The target was a type II toxin-antitoxin system HigB family toxin from Deinococcus.

Target sequence: MGMNVISKRPLQAFWEKHADAREPLEAWYKTIRSRDLVSFEDLRTTFPYVDHVGPDYLIFNIKGNRYRLITRVKYVAKTLWIKDVLTHDEYSAWTPGD

Starting nanobody, numbered sequentially along the chain: EVQLVESGGGLVQPGGSLRLSCAASGVTGIVVRSGWFRQAPGKGREFVATHYYTGRGDRTNYADSVKGRFTISRDNAGNSVYLQMNSLRAEDTAVYYCLFMFQDYSKRGQYYYYWGQGTQVTVSS

The predicted pose of the binder on its target:
Amino acid sequence: MGMNVISKRPLQAFWEKHADAREPLEAWYKTIRSRDLVSFEDLRTTFPYVDHVGPDYLIFNIKGNRYRLITRVKYVAKTLWIKDVLTHDEYSAWTPGD
Amino acid sequence: EVQLVESGGGLVQPGGSLRLSCAASGVTGIVVRSGWFRQAPGKGREFVATHYYTGRGDRTNYADSVKGRFTISRDNAGNSVYLQMNSLRAEDTAVYYCLFMFQDYSKRGQYYYYWGQGTQVTVSS
């Protein structure tokens, strides 16, 4: 049993504009849906560079440092919401609470 | 408990200047980003400026609408952030909020953020 990820649509929209993001985002999507994530510590065994920004944001590195995948997580619901995918420069202006 | 206090807002004529300050207290982490957002009546909160660190030094980013007029800065300890606002226009009228993002000293990859209470800036002749 794995995470319920809501939704794939923002990933698709992003890689239509950034084609080199498609393969890494698809790999991320497959991996996250196949794992029962119970904590941030558990998550870092699979994604060593993921950042937690409190209270519940998870920020994944995609294609090294080129892209940031912004998500929110609720572990008890086994659910992860995709909020945005940003280039490195766009992430420099990103703040929580959007 | 981290608290952010903005100051320096007020009423100013078009073309004038204001300097906003934001001081963080109760800090238990390393500041990795600080910045300013604003919200005009009936609008969503919009990005103004940010200061952040890279491996090669500090960097700033500005919204296009304020480039060349506003300057973000911080003190050496990084617990205060400032916004120098020059050549103010009526469209700069808004409540200005500061934001700090901290990295936890002891928990790798863990970050937290705080918003200030806001300070009113009114640009009117």

All structures and outcomes here came from computation, and no affinity was measured.

Round 1 tried Y52T+M101F, which was predicted to be harmful. In the starting design, Y52 in CDR2 rested against the target's S92, while M101 in CDR3 only grazed the target's V53 and P96. The variant could not be placed reliably, so it was unclear whether the smaller threonine or the stiffer phenylalanine was responsible.

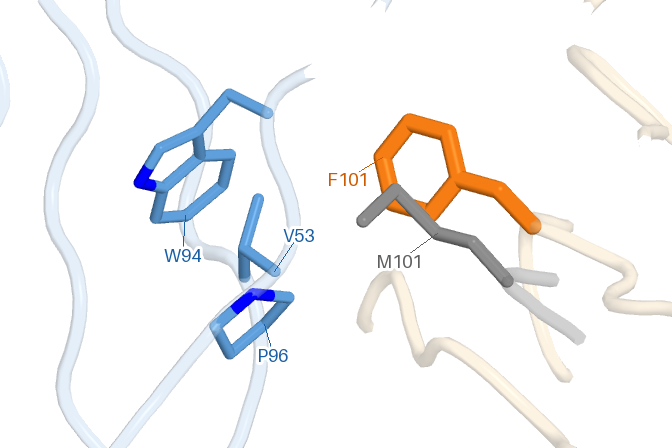
M101F beside target V53, W94 and P96, with the old side chain gray, the new one orange and the target's residues blue. Only one of the repeated predictions is pictured each time, with dashes for its possible hydrogen bonds; the description keeps to bonds found in a majority of the models.

R33H+Y113L, in round 2, was also predicted to be harmful. R33 in CDR1 had hydrogen-bonded to the backbone of target Y91 and W94 and lain against Y91 and S92, while Y113 in CDR3 had covered the target's P96. No dependable complex emerged. Histidine may have been too short to replace the arginine, but the swaps could not be judged separately.

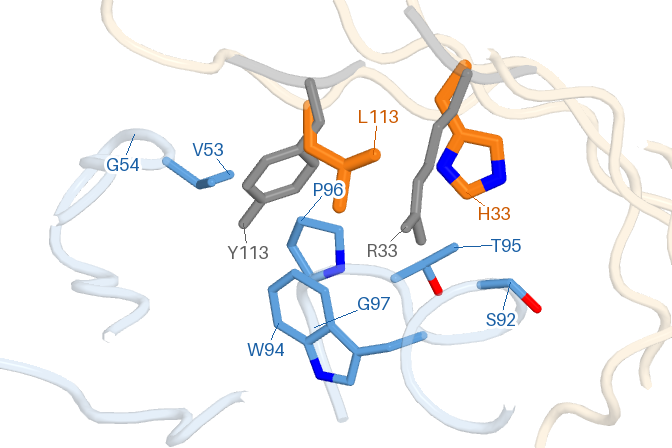
R33H+Y113L overlaid on the earlier pose, near target S92, W94, T95 and P96.

In round 3, R33E+L99Y was predicted to do harm. Glutamate cannot donate hydrogen bonds to backbone carbonyls as arginine can, and tyrosine added bulk where CDR3's L99 had met the target's T95. Either could explain the uncertain placement.

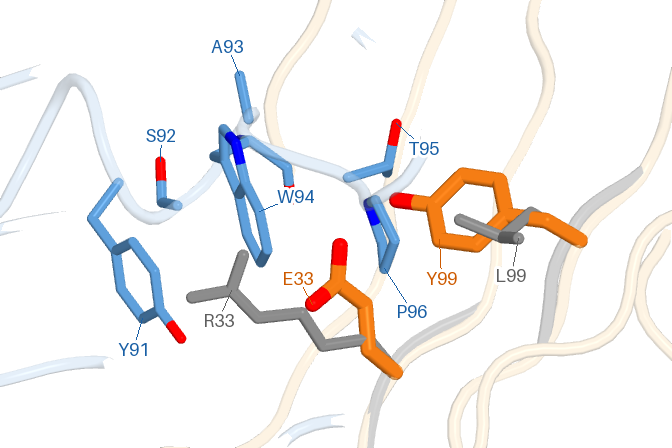
R33E+L99Y overlaid on the earlier pose, along target Y91 to P96.

Round 4 brought G109S+Y111L and another prediction of harm. These CDR3 residues had paired with a target strand, backbone to backbone: G109 with H52, and Y111 with H52 and G54. The tyrosine ring also lay on the target's D51 and V53. Side-chain changes can disturb such pairing indirectly, though the model was too uncertain to show whether they had.

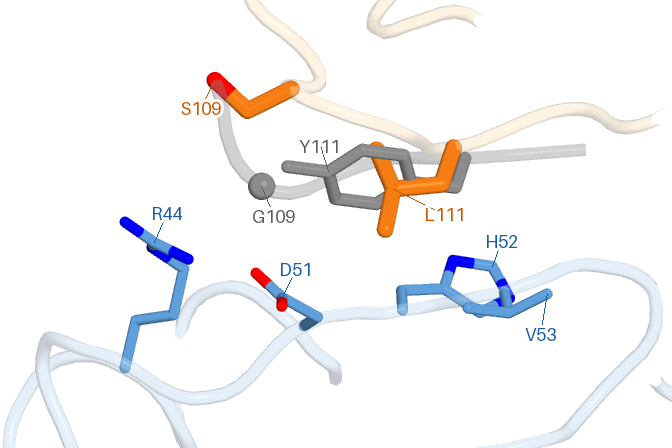
G109S+Y111L near target R44, D51, H52 and V53.

R33A+Q110M was predicted to be harmful in round 5. Alanine removed the group that had bonded to the target backbone, and methionine removed the polar tip of CDR3's Q110, which had leaned on the target's F40. The binding mode was left unresolved.

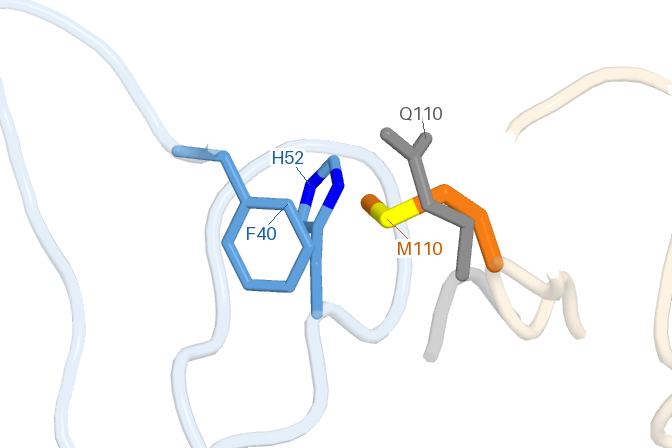
Q110M overlaid on the earlier pose, beside target F40 and H52.

For round 6's R33V+T50N, the prediction was again harmful. Both R33 and CDR2's T50 had touched the target's S92. Valine has neither arginine's reach nor its hydrogen-bond donors, and asparagine changed the shape of the neighboring contact. No credible arrangement was found.

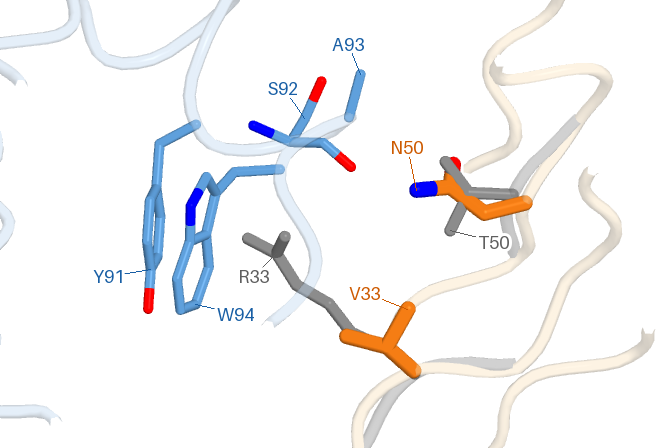
R33V+T50N overlaid on the earlier pose, near target Y91, S92, A93 and W94.

Round 7 paired R33Y+G109H, predicted to be harmful. A ring replaced the flexible arginine, and another replaced the glycine paired with the target's H52. Both might have crowded the interface, but there was no trustworthy structure to check.

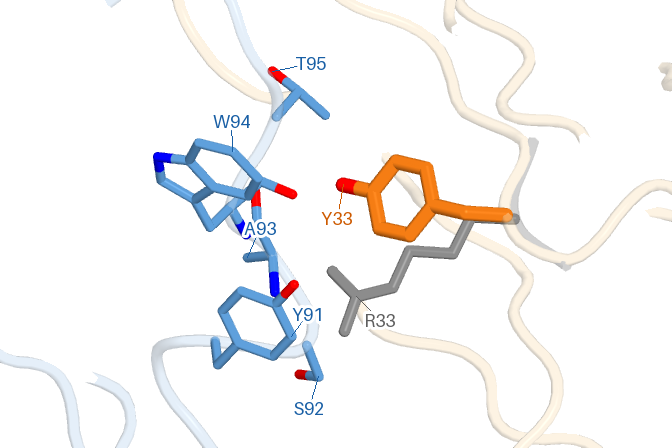
R33Y overlaid on the earlier pose, along target Y91 to T95.

R33Y+Y113I was likewise predicted to be harmful in round 8. This time the binder kept G109 but gave up its ring on the target's P96. Placement remained uncertain, which cast some suspicion on the shared R33Y.

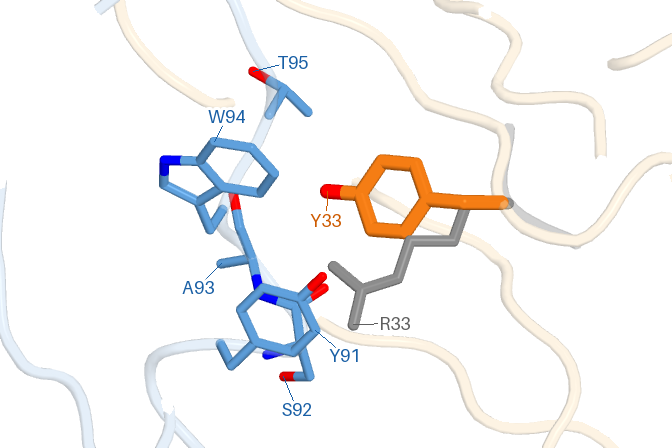
R33Y superimposed on the earlier pose, with target Y91, S92, A93, W94 and T95.

Round 9's R33F+Y113K was predicted to be harmful too. Phenylalanine offered no side-chain hydrogen bonds to the target's Y91 and W94, and lysine put a charge where tyrosine had met its nonpolar P96. With no reliable complex here either, the starting design remained the incumbent.

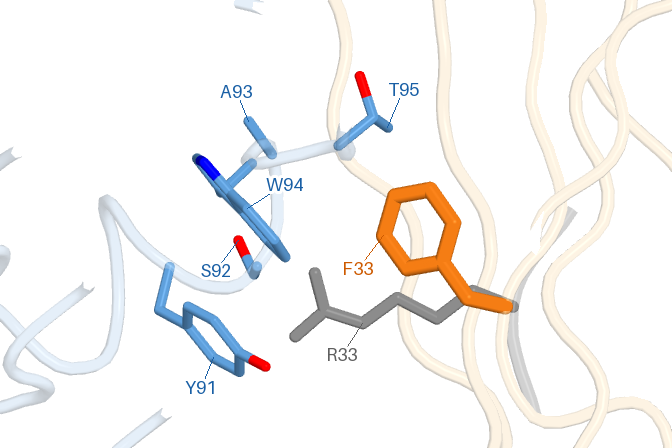
R33F overlaid on the earlier pose, along target Y91 to T95.

In round 10, Y52E+Q110Y was predicted to be helpful, and it became the incumbent. The binder's Y110 kept the contact with target F40, added packing against H52 and hydrogen-bonded to E41. Tyrosine plausibly suited this patch by offering a ring to the aromatic residues and a hydroxyl to the acid. The binder's E52 only brushed target S92, while its T50 gained a hydrogen bond to that serine's backbone. The contacts pointed toward Y110, but neither swap was tested alone.

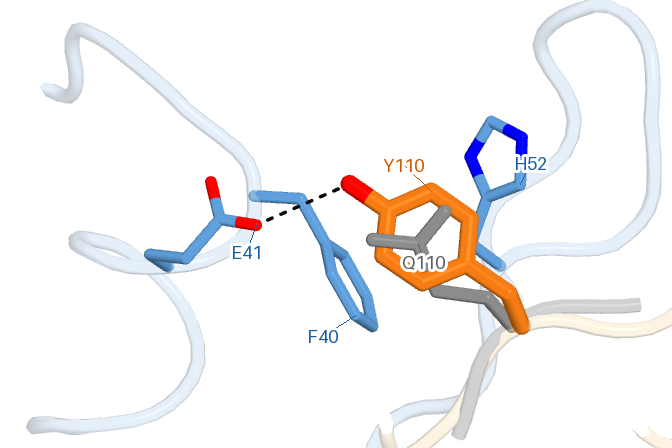
Q110Y among target F40, E41 and H52.

Round 11 tried R59Q+Y113W, predicted to be harmful, so the incumbent stayed. R59 in CDR2 had packed against the target's H88, which the shorter glutamine hardly reached. W113 still lay on target T95 and P96 but lacked tyrosine's hydrogen bond to the W94 backbone. Either loss could have contributed.

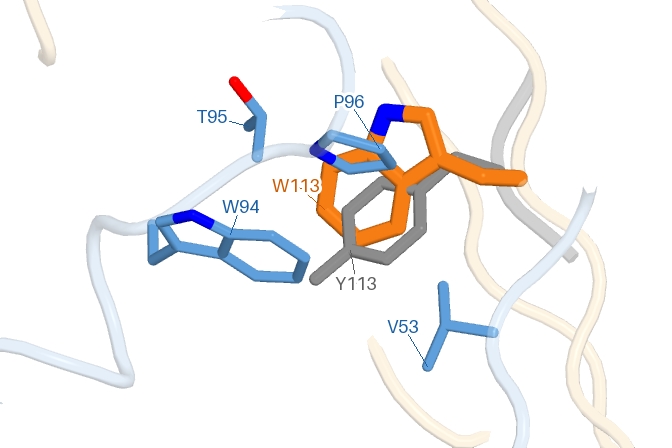
Y113W near target V53, W94, T95 and P96.

R108P+Y111R was predicted to be helpful in round 12 and was carried forward. CDR3's R108 had sat close to the target's R44, positive beside positive. Proline removed that likely repulsion and made only faint contact with F40 and R44. R111 gave up packing on target V53 but formed a salt bridge with D51 and preserved the backbone pairing with H52 and G54. Elsewhere, framework F37 picked up target A93, Y110 packed against E41, and T50 lost its hydrogen bond. Better charge matching was a reasonable explanation for the pair.

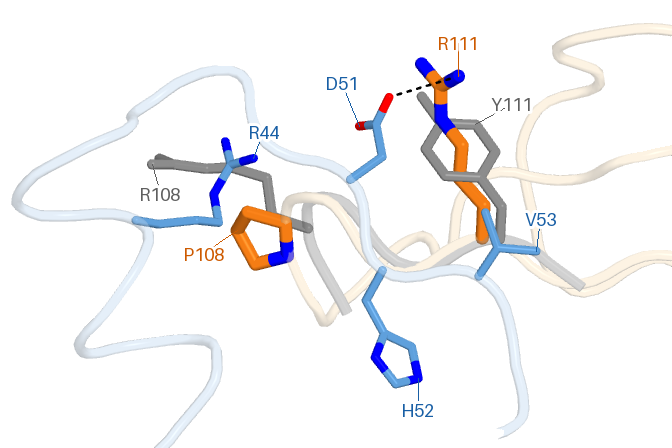
R108P+Y111R near target R44, D51, H52 and V53.

Round 13's E52D+Y53T was predicted to be harmless, leaving things about level and the incumbent in place. The binder's E52, by now hydrogen-bonded to target H88, became a shorter acid that bonded to S92 instead. Binder position 53 had no lasting contact either way. T50 regained its bond to the S92 backbone, framework N61 went from bonding with S92 to merely touching it, and Y110 stopped packing on E41. The gains and losses apparently balanced.

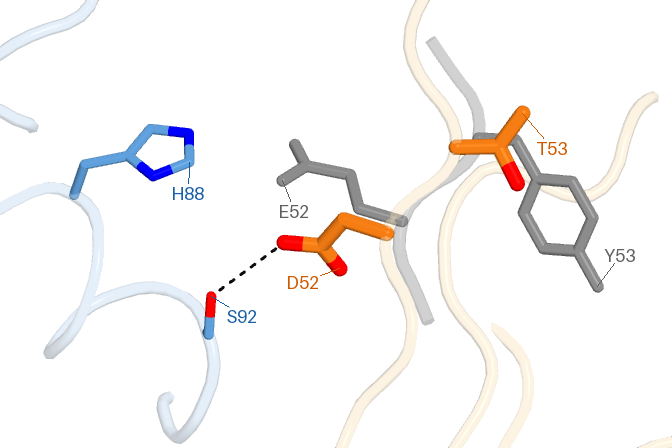
E52D+Y53T with target H88 and S92.

In round 14, G109S+R111S was predicted to be very harmful. S109 actually added contacts, touching target F40 and R44 and hydrogen-bonding to R44, and the backbone pairing survived. S111, however, lost both the packing and the salt bridge with target D51, and Y110 no longer packed on E41. A small side chain probably left the strand poorly covered, although a cost from replacing glycine could not be excluded.

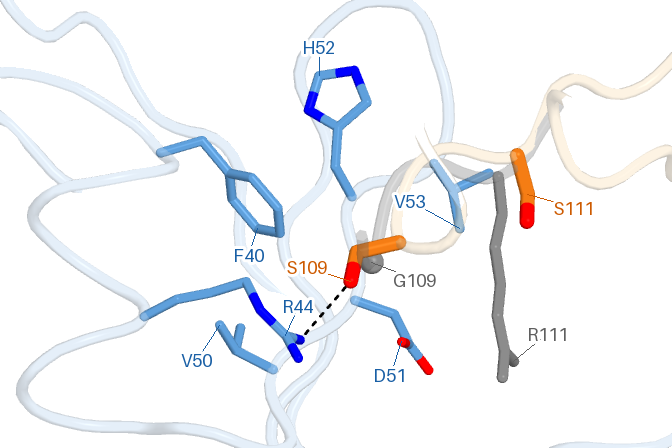
G109S+R111S near target F40, R44, D51, H52 and V53.

R111L+Y113L was predicted to be helpful in round 15 and took over as incumbent. L111 packed on target D51 and V53 and kept the backbone bond to H52, while giving up the salt bridge and the bond to G54. L113 settled against target T95, where tyrosine had been touching V53 and P96, and Y110 lost its packing on E41. Nonpolar fit may have outweighed those losses, and the salt bridge was evidently dispensable. Both leucines had appeared in harmful pairs on the starting design, a reminder that a pair's result need not apply to each member.

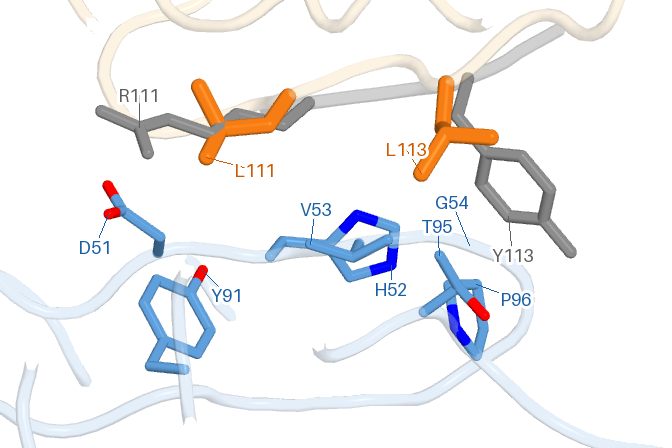
R111L+Y113L near target D51, H52, V53, T95 and P96.

Round 16 tried R33Y+L113Y, predicted to be severely harmful. It removed R33's bonds to the target backbone and L113's contact with target T95, and the complex could no longer be modelled with confidence. Tyrosine at 113 had been compatible with earlier incumbents, making R33Y the likelier cause.

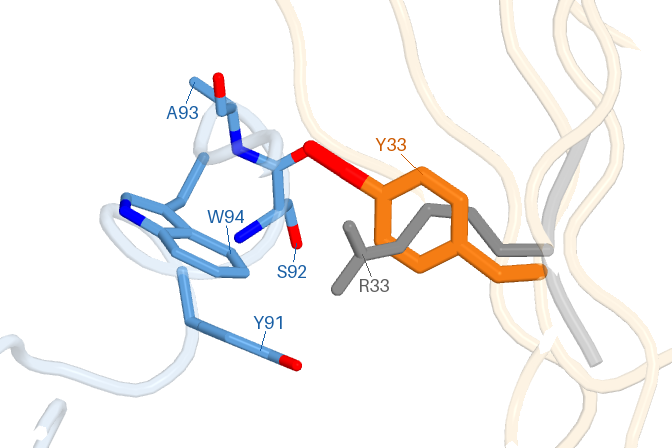
R33Y beside target Y91, S92, A93 and W94.

For R33Y+T54Y in round 17, the predicted harm was also large. CDR2's T54 had made no persistent contact with the target, yet the variant had no reliable placement. That again implicated the loss of R33, though the added bulk at binder position 54 was not tested separately.

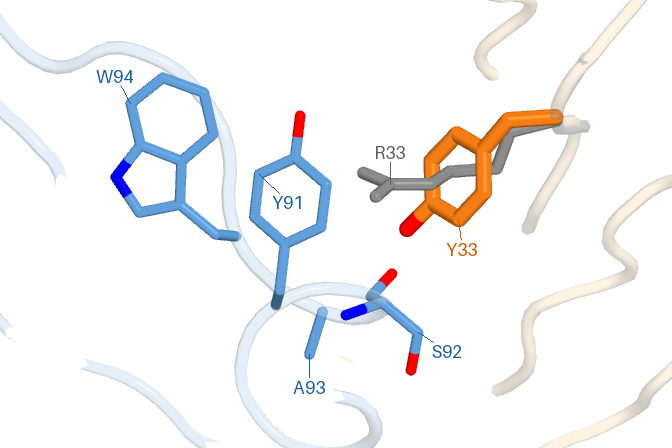
R33Y overlaid on the earlier pose, beside target Y91, S92, A93 and W94.

The best design overall was the round 15 incumbent, carrying Y52E+R108P+Q110Y+Y111L+Y113L relative to the start. It was predicted to be far better than the starting nanobody, with a confidently modelled interface.

Final sequence: EVQLVESGGGLVQPGGSLRLSCAASGVTGIVVRSGWFRQAPGKGREFVATHEYTGRGDRTNYADSVKGRFTISRDNAGNSVYLQMNSLRAEDTAVYYCLFMFQDYSKPGYLYLYWGQGTQVTVSS

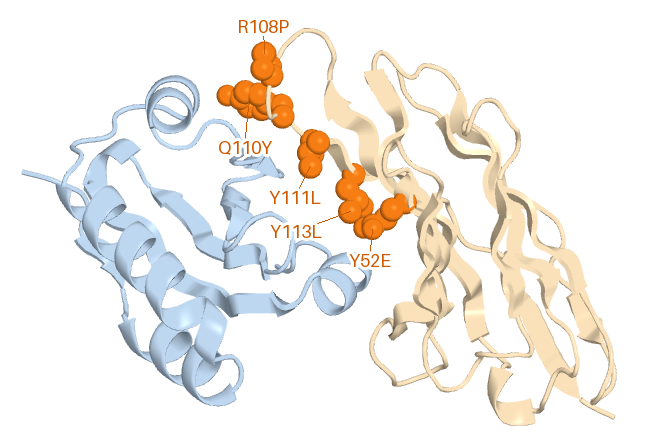
The whole final complex, with the target pale blue, the binder pale orange and side chains differing from the start shown as orange spheres.

The predictions favored a binder that held both the target's H88 to T95 stretch and its D51 to V53 strand. On the first, they favored arginine at binder position 33, reaching the backbone of Y91 and W94. Every variant without it fared worse, though each carried a second swap. Polar side chains surrounded it: E52 and R59 bonded to target H88, R59 formed a salt bridge with D89, and N61 bonded to S92 and the D89 backbone. Nonpolar ones completed the patch, with F47 on target A93 and F37, L113 and W115 on T95.

Along the strand, the predictions favored CDR3 backbone pairing with target H52, using glycine at 109 and a side chain at 111 large enough to cover D51, with leucine also reaching V53. Tyrosine at 110 suited the target's F40, E41 and H52. The changes to avoid, as far as paired swaps could show, were replacing R33 or G109, shrinking position 111 to serine, and placing a positive charge at 108 beside the target's R44.